Designing a minibinder against a superoxide dismutase family protein

The target is a superoxide dismutase family protein from Eubacteriales.

Target sequence: MLRVIHEMPAAHAVIRGSETFETIQGNVYFYEVYNGTILVGEIFGIPDEVEKESGGFLGFHIHEGGSCTGSPEEAFAFAGGHLNPEKEPHPKHQGDLPPLLSHRGIAWMEVYTGRFYPEDVIGKTIIIHDCPDDFRTQPSGGSGRKIACGEIEGWEKS

Starting binder sequence: DSLEEILYRFGKFLYKKYGGAYSPDYYEDDEEFKRQLLQRLELMRERMPELFMEKFEEFLEDENQ

Structure prediction before any mutation:
Amino acid sequence: MLRVIHEMPAAHAVIRGSETFETIQGNVYFYEVYNGTILVGEIFGIPDEVEKESGGFLGFHIHEGGSCTGSPEEAFAFAGGHLNPEKEPHPKHQGDLPPLLSHRGIAWMEVYTGRFYPEDVIGKTIIIHDCPDDFRTQPSGGSGRKIACGEIEGWEKS
Amino acid sequence: DSLEEILYRFGKFLYKKYGGAYSPDYYEDDEEFKRQLLQRLELMRERMPELFMEKFEEFLEDENQ
């Protein structure tokens, strides 16, 4: 279907679950293509209850903050809001993405976006939520809790 | 109805119920939206066939009401 034309990704995020969702782990890869990015994610350890409650569709967004750290009151608080330099409403934020598909504890997605090149998101974070993104409700589409996060880094360091 | 027309309605059902498909407002025009939606549904069918069939059965039940 979508084919990656680069030999290596341009950026990468290691995904880890919050303390409450410690089983979640995985990777998101960002491949530079003509006019944008192909983004490929594969995540393991999604709890059965998250899949059942979401119907298998998990909110998935790039956030403006560069840190997956948070506070006791809010996991990943320092990731901030969705990446949105143009001040658009959801779902037109530059960081708004199609949801992850989750089944039998494995979540996956492959998507093309013309909204950014991989280098534009290096230094930001990517976050998985426990509910579907309704693509209407501000500011996050009613996506629920942040359950996993990854800091986006340039691939040349690996 | 063609397969493409059925799959397009299925994708809109997923969007309405689960937010799982693309919003039409995400894309610049309706043809790009339709193409991307169909590509994602085909990929869902290939990579997650059991999830695809479960949701497609829900869609068919909804359409028969």

Every structure and binding change described here is a computed prediction, unconfirmed by measurement.

Trial 1. Q: Binder loop residue Tyr26 rests against target Arg115 and hydrogen-bonds to it through its own backbone. Does p.Tyr26Arg raise, lower or preserve predicted binding? A: It lowers it, and no reliable bound arrangement emerges. A positive charge beside the target's arginine probably causes repulsion. The starting design remains the template, the best design so far.

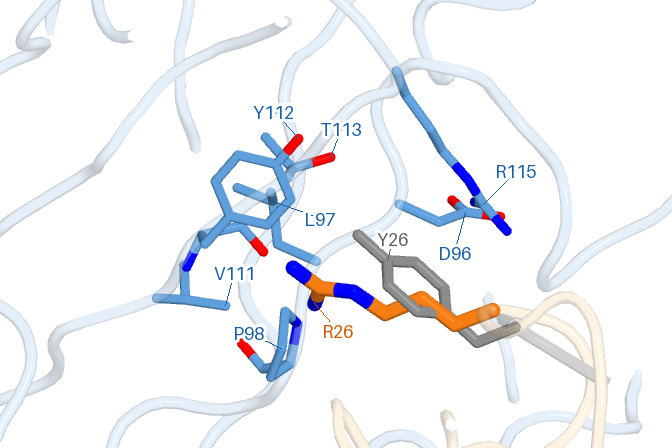
p.Tyr26Arg overlaid on the template's pose near target Arg115, with the old side chain gray, the new one orange and target residues blue. In every panel, a dashed line is a polar contact in that particular model; the discussion ignores those that don't recur across predictions.

Trial 2. Q: Arg47, in the binder's second helix, lies against target Trp108. Would p.Arg47Glu make the binder better? A: Probably not; predicted binding looks unchanged, so the template stays. Glutamate also lies against Trp108, suggesting that this contact does not require a positive charge.

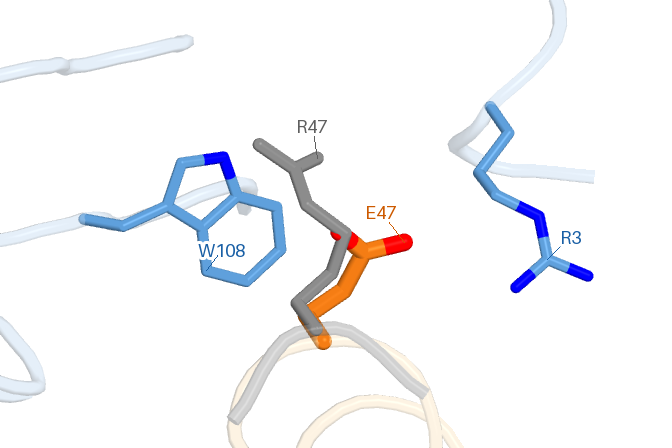
p.Arg47Glu with target Arg3 and Trp108.

Trial 3. Q: In the binder's second helix, Arg40 touches target Pro98 and hydrogen-bonds to the backbone of target Glu110, while Arg47 meets target Trp108. Would p.Arg40Glu with p.Arg47Ile be preferred over the template? A: No, the template is predicted to bind better, and the variant's placement is uncertain. Glu40 cannot donate arginine's hydrogen bond and might repel Glu110, but either swap could be responsible.

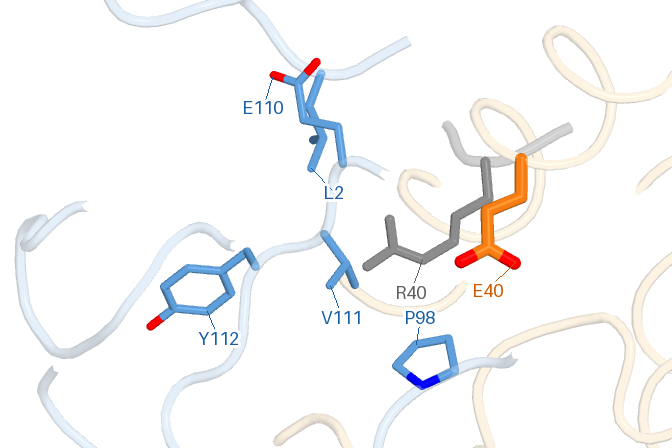
p.Arg40Glu with target Pro98, Glu110 and Tyr112.

Trial 4. Q: Assume p.Tyr26Asp is introduced at the binder's loop contact with target Arg115. Is binding predicted to drop? A: No, it is predicted to stay level, and the template is kept. Asp26 forms a salt bridge with Arg115, which plausibly makes up for the lost ring. Elsewhere, binder Ala21 reaches target Leu97, and binder Tyr18 leaves target Gly55.

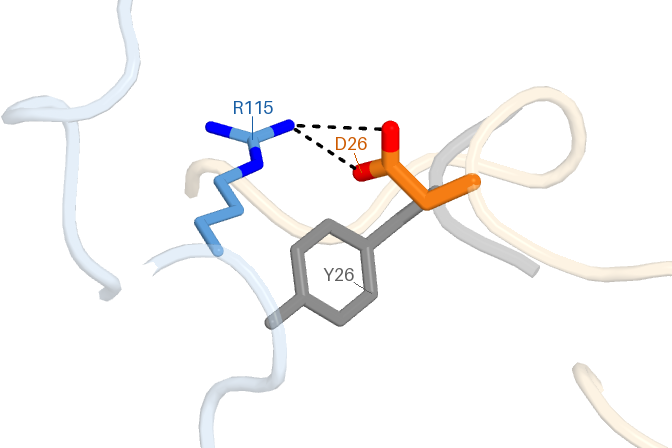
p.Tyr26Asp beside target Arg115, with the old binder overlaid on the new pose.

Trial 5. Q: Binder Arg47 leans on target Trp108. Does p.Arg47Leu raise, lower or preserve predicted binding? A: It lowers it, leaving no dependable pose. Since glutamate is tolerated here, the position may suit a flexible side chain with a polar tip better than a branched hydrophobic one.

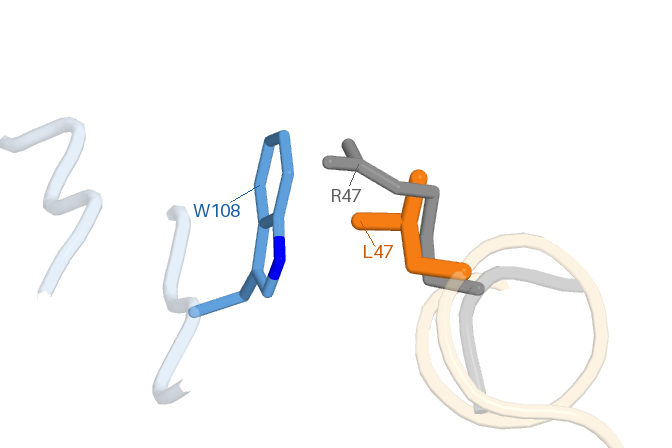
p.Arg47Leu beside target Trp108.

Trial 6. Q: Tyr18, in the binder's first helix, covers target Gly55 and Phe57. Would p.Tyr18Val improve the binder? A: Probably not; predicted binding looks worse, with no trustworthy placement. Valine is likely too short to replace a broad ring lying over a glycine and an aromatic side chain.

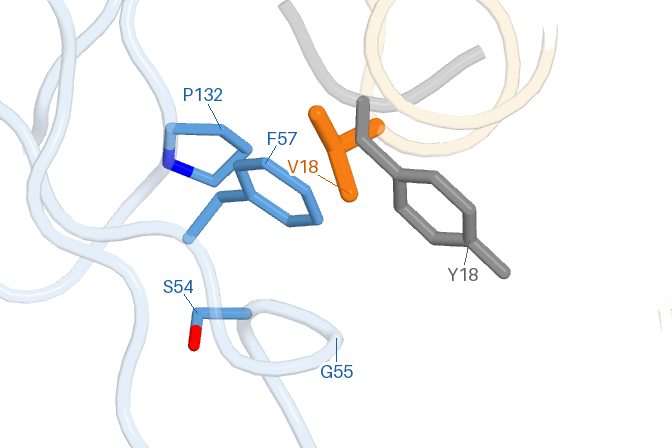
p.Tyr18Val with target Ser54, Gly55, Phe57 and Pro132.

Trial 7. Q: Binder loop residue Tyr22 sits against target Pro98, while Gln39 in the second helix only grazes target Met1 and Leu2. Would p.Tyr22Arg with p.Gln39Asn be preferred over the template? A: No, the template is expected to bind better, and the variant has no convincing pose. Losing a ring against proline may matter, though the effects of the swaps cannot be separated.

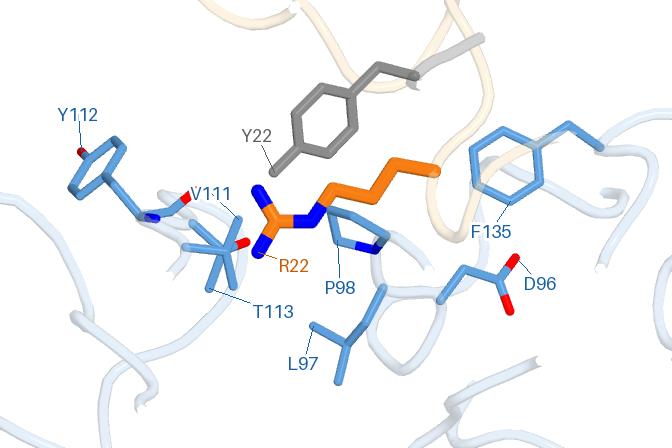
p.Tyr22Arg overlaid on the template's pose near target Leu97, Pro98 and Thr113.

Trial 8. Q: In the binder's first helix, Leu14 contacts target Phe57, and Tyr18 contacts target Gly55 and Phe57. Assume p.Leu14Met and p.Tyr18Leu are introduced together. Is binding predicted to drop? A: Yes, it is predicted to drop, and the model cannot place the binder reliably. This fits a need for the ring at position 18, although Met14 may contribute.

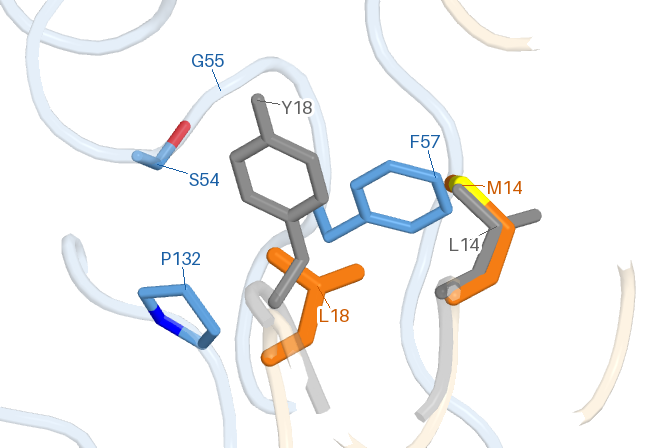
p.Tyr18Leu and p.Leu14Met overlaid on the template's pose near target Gly55 and Phe57.

Trial 9. Q: Binder Gln39 brushes target Met1 and Leu2, and binder loop residue Met48 nestles among target Leu101, Ser102, His103 and Trp108. Do p.Gln39Phe and p.Met48His together raise, lower or preserve predicted binding? A: They lower it, and the bound arrangement becomes uncertain. A rigid, polar histidine may fit poorly where methionine bends between neighbours, but neither swap is tested alone.

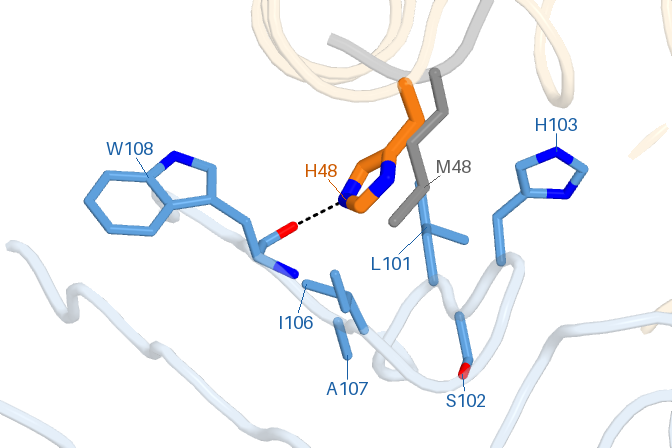
p.Met48His with target Leu101, Ser102, His103 and Trp108.

Trial 10. Q: Would p.Met48Tyr, at the same binder contact with target Leu101, Ser102, His103 and Trp108, make a better design? A: Probably not; predicted binding looks worse, with no dependable pose. Taken with the histidine variant, this suggests that the site favors a slim, flexible chain over a ring.

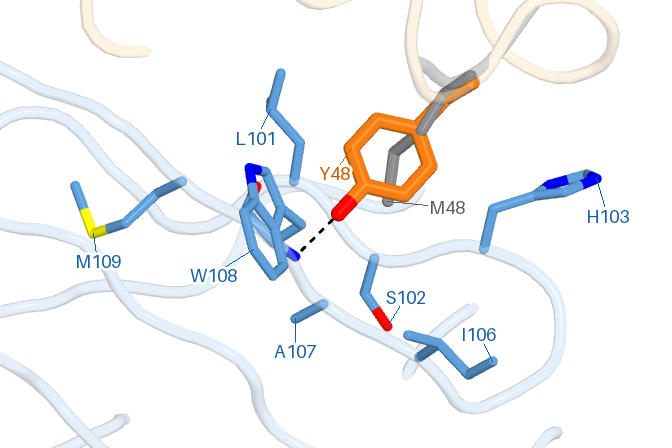
p.Met48Tyr with target Leu101, Ser102, His103 and Trp108.

Trial 11. Q: Binder Tyr18 lies over target Gly55 and Phe57. Would p.Tyr18Ile be preferred over the template? A: No, the template is predicted to bind better, and the variant finds no reliable placement. Valine, leucine and isoleucine all appear in poorer designs, so hydrophobicity alone seems unable to replace tyrosine's reach and flat face.

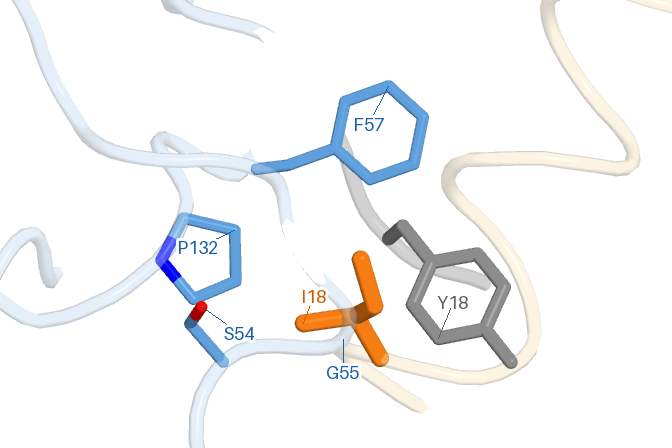
p.Tyr18Ile with target Ser54, Gly55, Phe57 and Pro132.

Trial 12. Q: Leu43, in the binder's second helix, presses against target Trp108 and Glu110. Assume p.Leu43Met is introduced. Is binding predicted to drop? A: No, it is predicted to rise, and this variant becomes the template. Met43 keeps the same partners, while binder Arg47 gains a salt bridge with target Glu42. The unbranched chain may let the helix settle more comfortably against the target's strands.

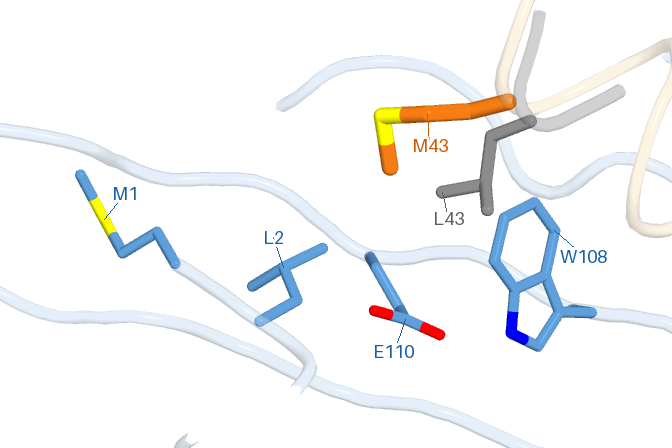
p.Leu43Met with target Trp108 and Glu110.

Trial 13. Q: Binder loop residue Gly20 scarcely reaches target Phe57 and Pro99. Does p.Gly20Phe raise, lower or preserve predicted binding? A: It raises it greatly, and the swap joins Met43 in the template. Phe20 lies against target Phe57 and Leu101, probably covering hydrophobic surface that glycine leaves open. Binder Tyr22 gains contact with target Arg115 and Thr113, hydrogen-bonding to the latter. Meanwhile, binder Tyr15 leaves target Phe135, and binder Arg40 leaves target Pro98.

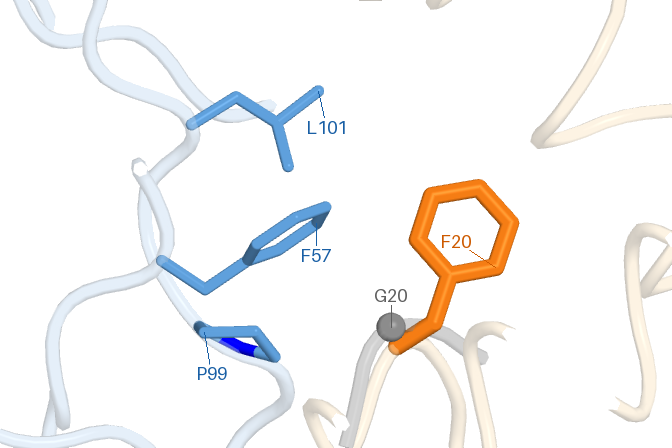
p.Gly20Phe with target Phe57, Pro99 and Leu101.

Trial 14. Q: Met44, in the binder's second helix, touches target Leu101, and Leu51, in the third, touches target His103. Would p.Met44Phe with p.Leu51Phe make the binder better? A: Probably, yes; predicted binding improves, and both swaps enter the template. Phe44 stays on Leu101, while Phe51 spans target Gly56, Phe57, Leu101 and His103. Binder Met48 regains contact with target Ser102 and His103, though binder Phe20 slips off Phe57 and binder Glu50 off His103. The larger rings probably fill this patch more fully, but neither can be credited alone.

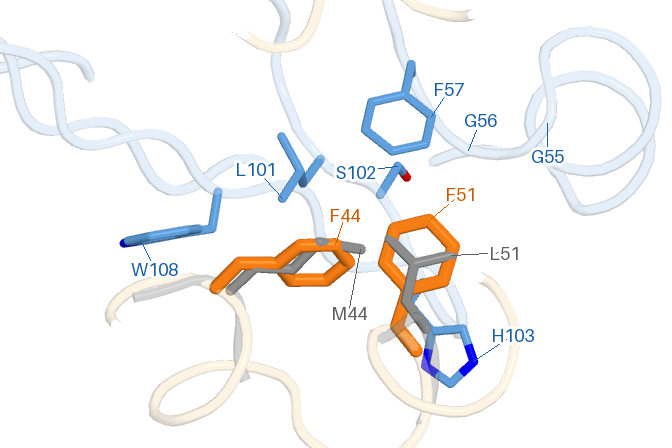
p.Leu51Phe and p.Met44Phe with target Gly56, Phe57, Leu101 and His103.

Trial 15. Q: Binder Tyr22 now contacts target Leu97, Pro98, Thr113 and Arg115, with a hydrogen bond to Thr113. Would p.Tyr22His be preferred over the template? A: No; neither is predicted to bind better, so Tyr22 stays. His22 keeps the Pro98 contact and hydrogen-bonds to the backbone of target Tyr112 instead. A smaller ring with a polar group apparently serves about as well.

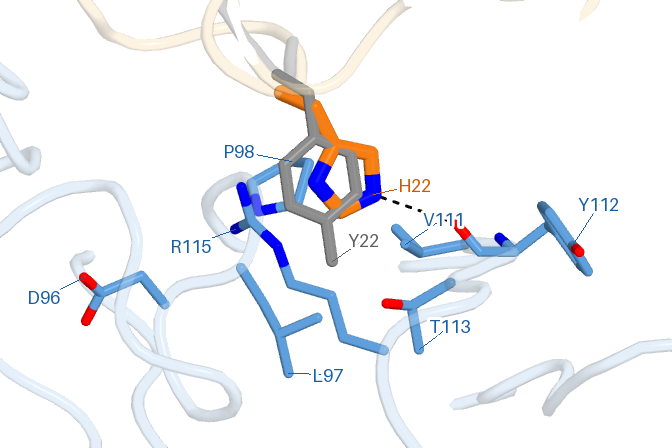
p.Tyr22His with target Pro98, Tyr112, Thr113 and Arg115.

Trial 16. Q: Leu14, in the binder's first helix, now only skims target Phe57. Assume p.Leu14Arg is introduced. Is binding predicted to drop? A: Yes, it is predicted to drop sharply, with no credible pose. So faint a contact does not explain the loss. Arginine may bring charge into a hydrophobic cluster or disturb the binder's own fold.

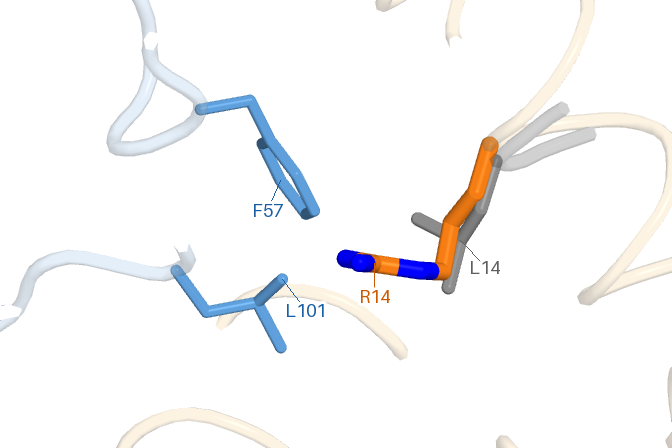
p.Leu14Arg overlaid on the template's pose near target Phe57 and Leu101.

Trial 17. Q: Binder Leu14 lightly touches target Phe57, while binder Phe51 covers target Gly56, Phe57, Leu101 and His103. Do p.Leu14Gly and p.Phe51Pro together raise, lower or preserve predicted binding? A: They lower it greatly, and no reliable complex emerges. Both remove hydrophobic bulk, and both glycine and proline tend to destabilize helices, so either could be the cause.

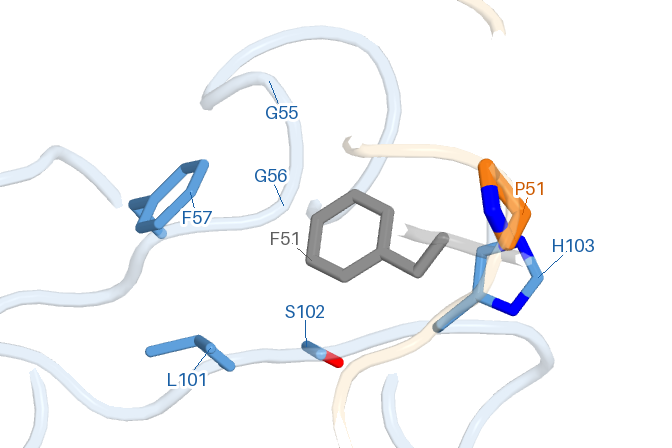
p.Phe51Pro overlaid on the template's pose near target Gly56, Phe57, Leu101 and His103.

The best design overall comes from trial 14 and carries p.Gly20Phe, p.Leu43Met, p.Met44Phe and p.Leu51Phe. It is predicted to bind far better than the start, with a confidently modelled interface.

Final binder sequence: DSLEEILYRFGKFLYKKYGFAYSPDYYEDDEEFKRQLLQRLEMFRERMPEFFMEKFEEFLEDENQ

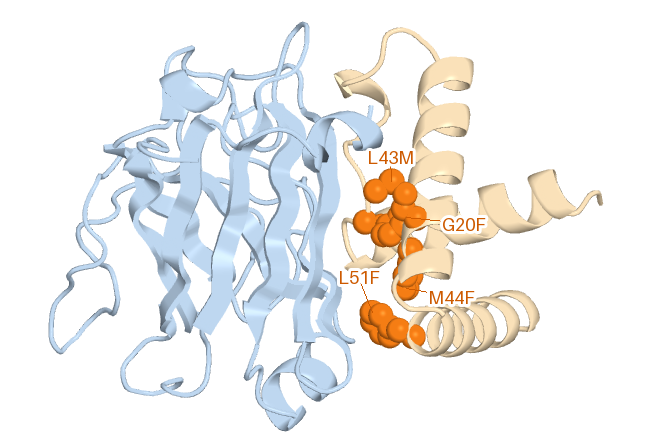
The whole final complex, with the target pale blue, the binder pale orange and side chains that differ from the start as orange spheres.

The predictions favor aromatic cover over the target surface formed by Gly55, Gly56, Phe57, Leu101 and His103. Binder Tyr18 supplies part of it, as do Phe44 and Phe51, which are supported only as a pair. Phenylalanine at binder position 20 brings the largest predicted gain, although it is not among the main contacts of the final model. Flexible methionines suit binder position 43, against target Trp108 and Glu110, and position 48, against target Leu101 to His103.

Polar contacts complete the modelled interface. Binder position 22 accepts a hydrogen-bonding ring near target Pro98, position 26 takes tyrosine or aspartate beside target Arg115, and position 47 takes arginine or glutamate on target Trp108. Binder Arg40 bonds to the backbone of target Glu110, and binder Glu50 pairs with target Arg104.

The predictions argue against arginine at binder positions 14 and 26, branched aliphatic residues at 18 and 47, and rings at 48. Glycine at 14 combined with proline at 51 is also best avoided.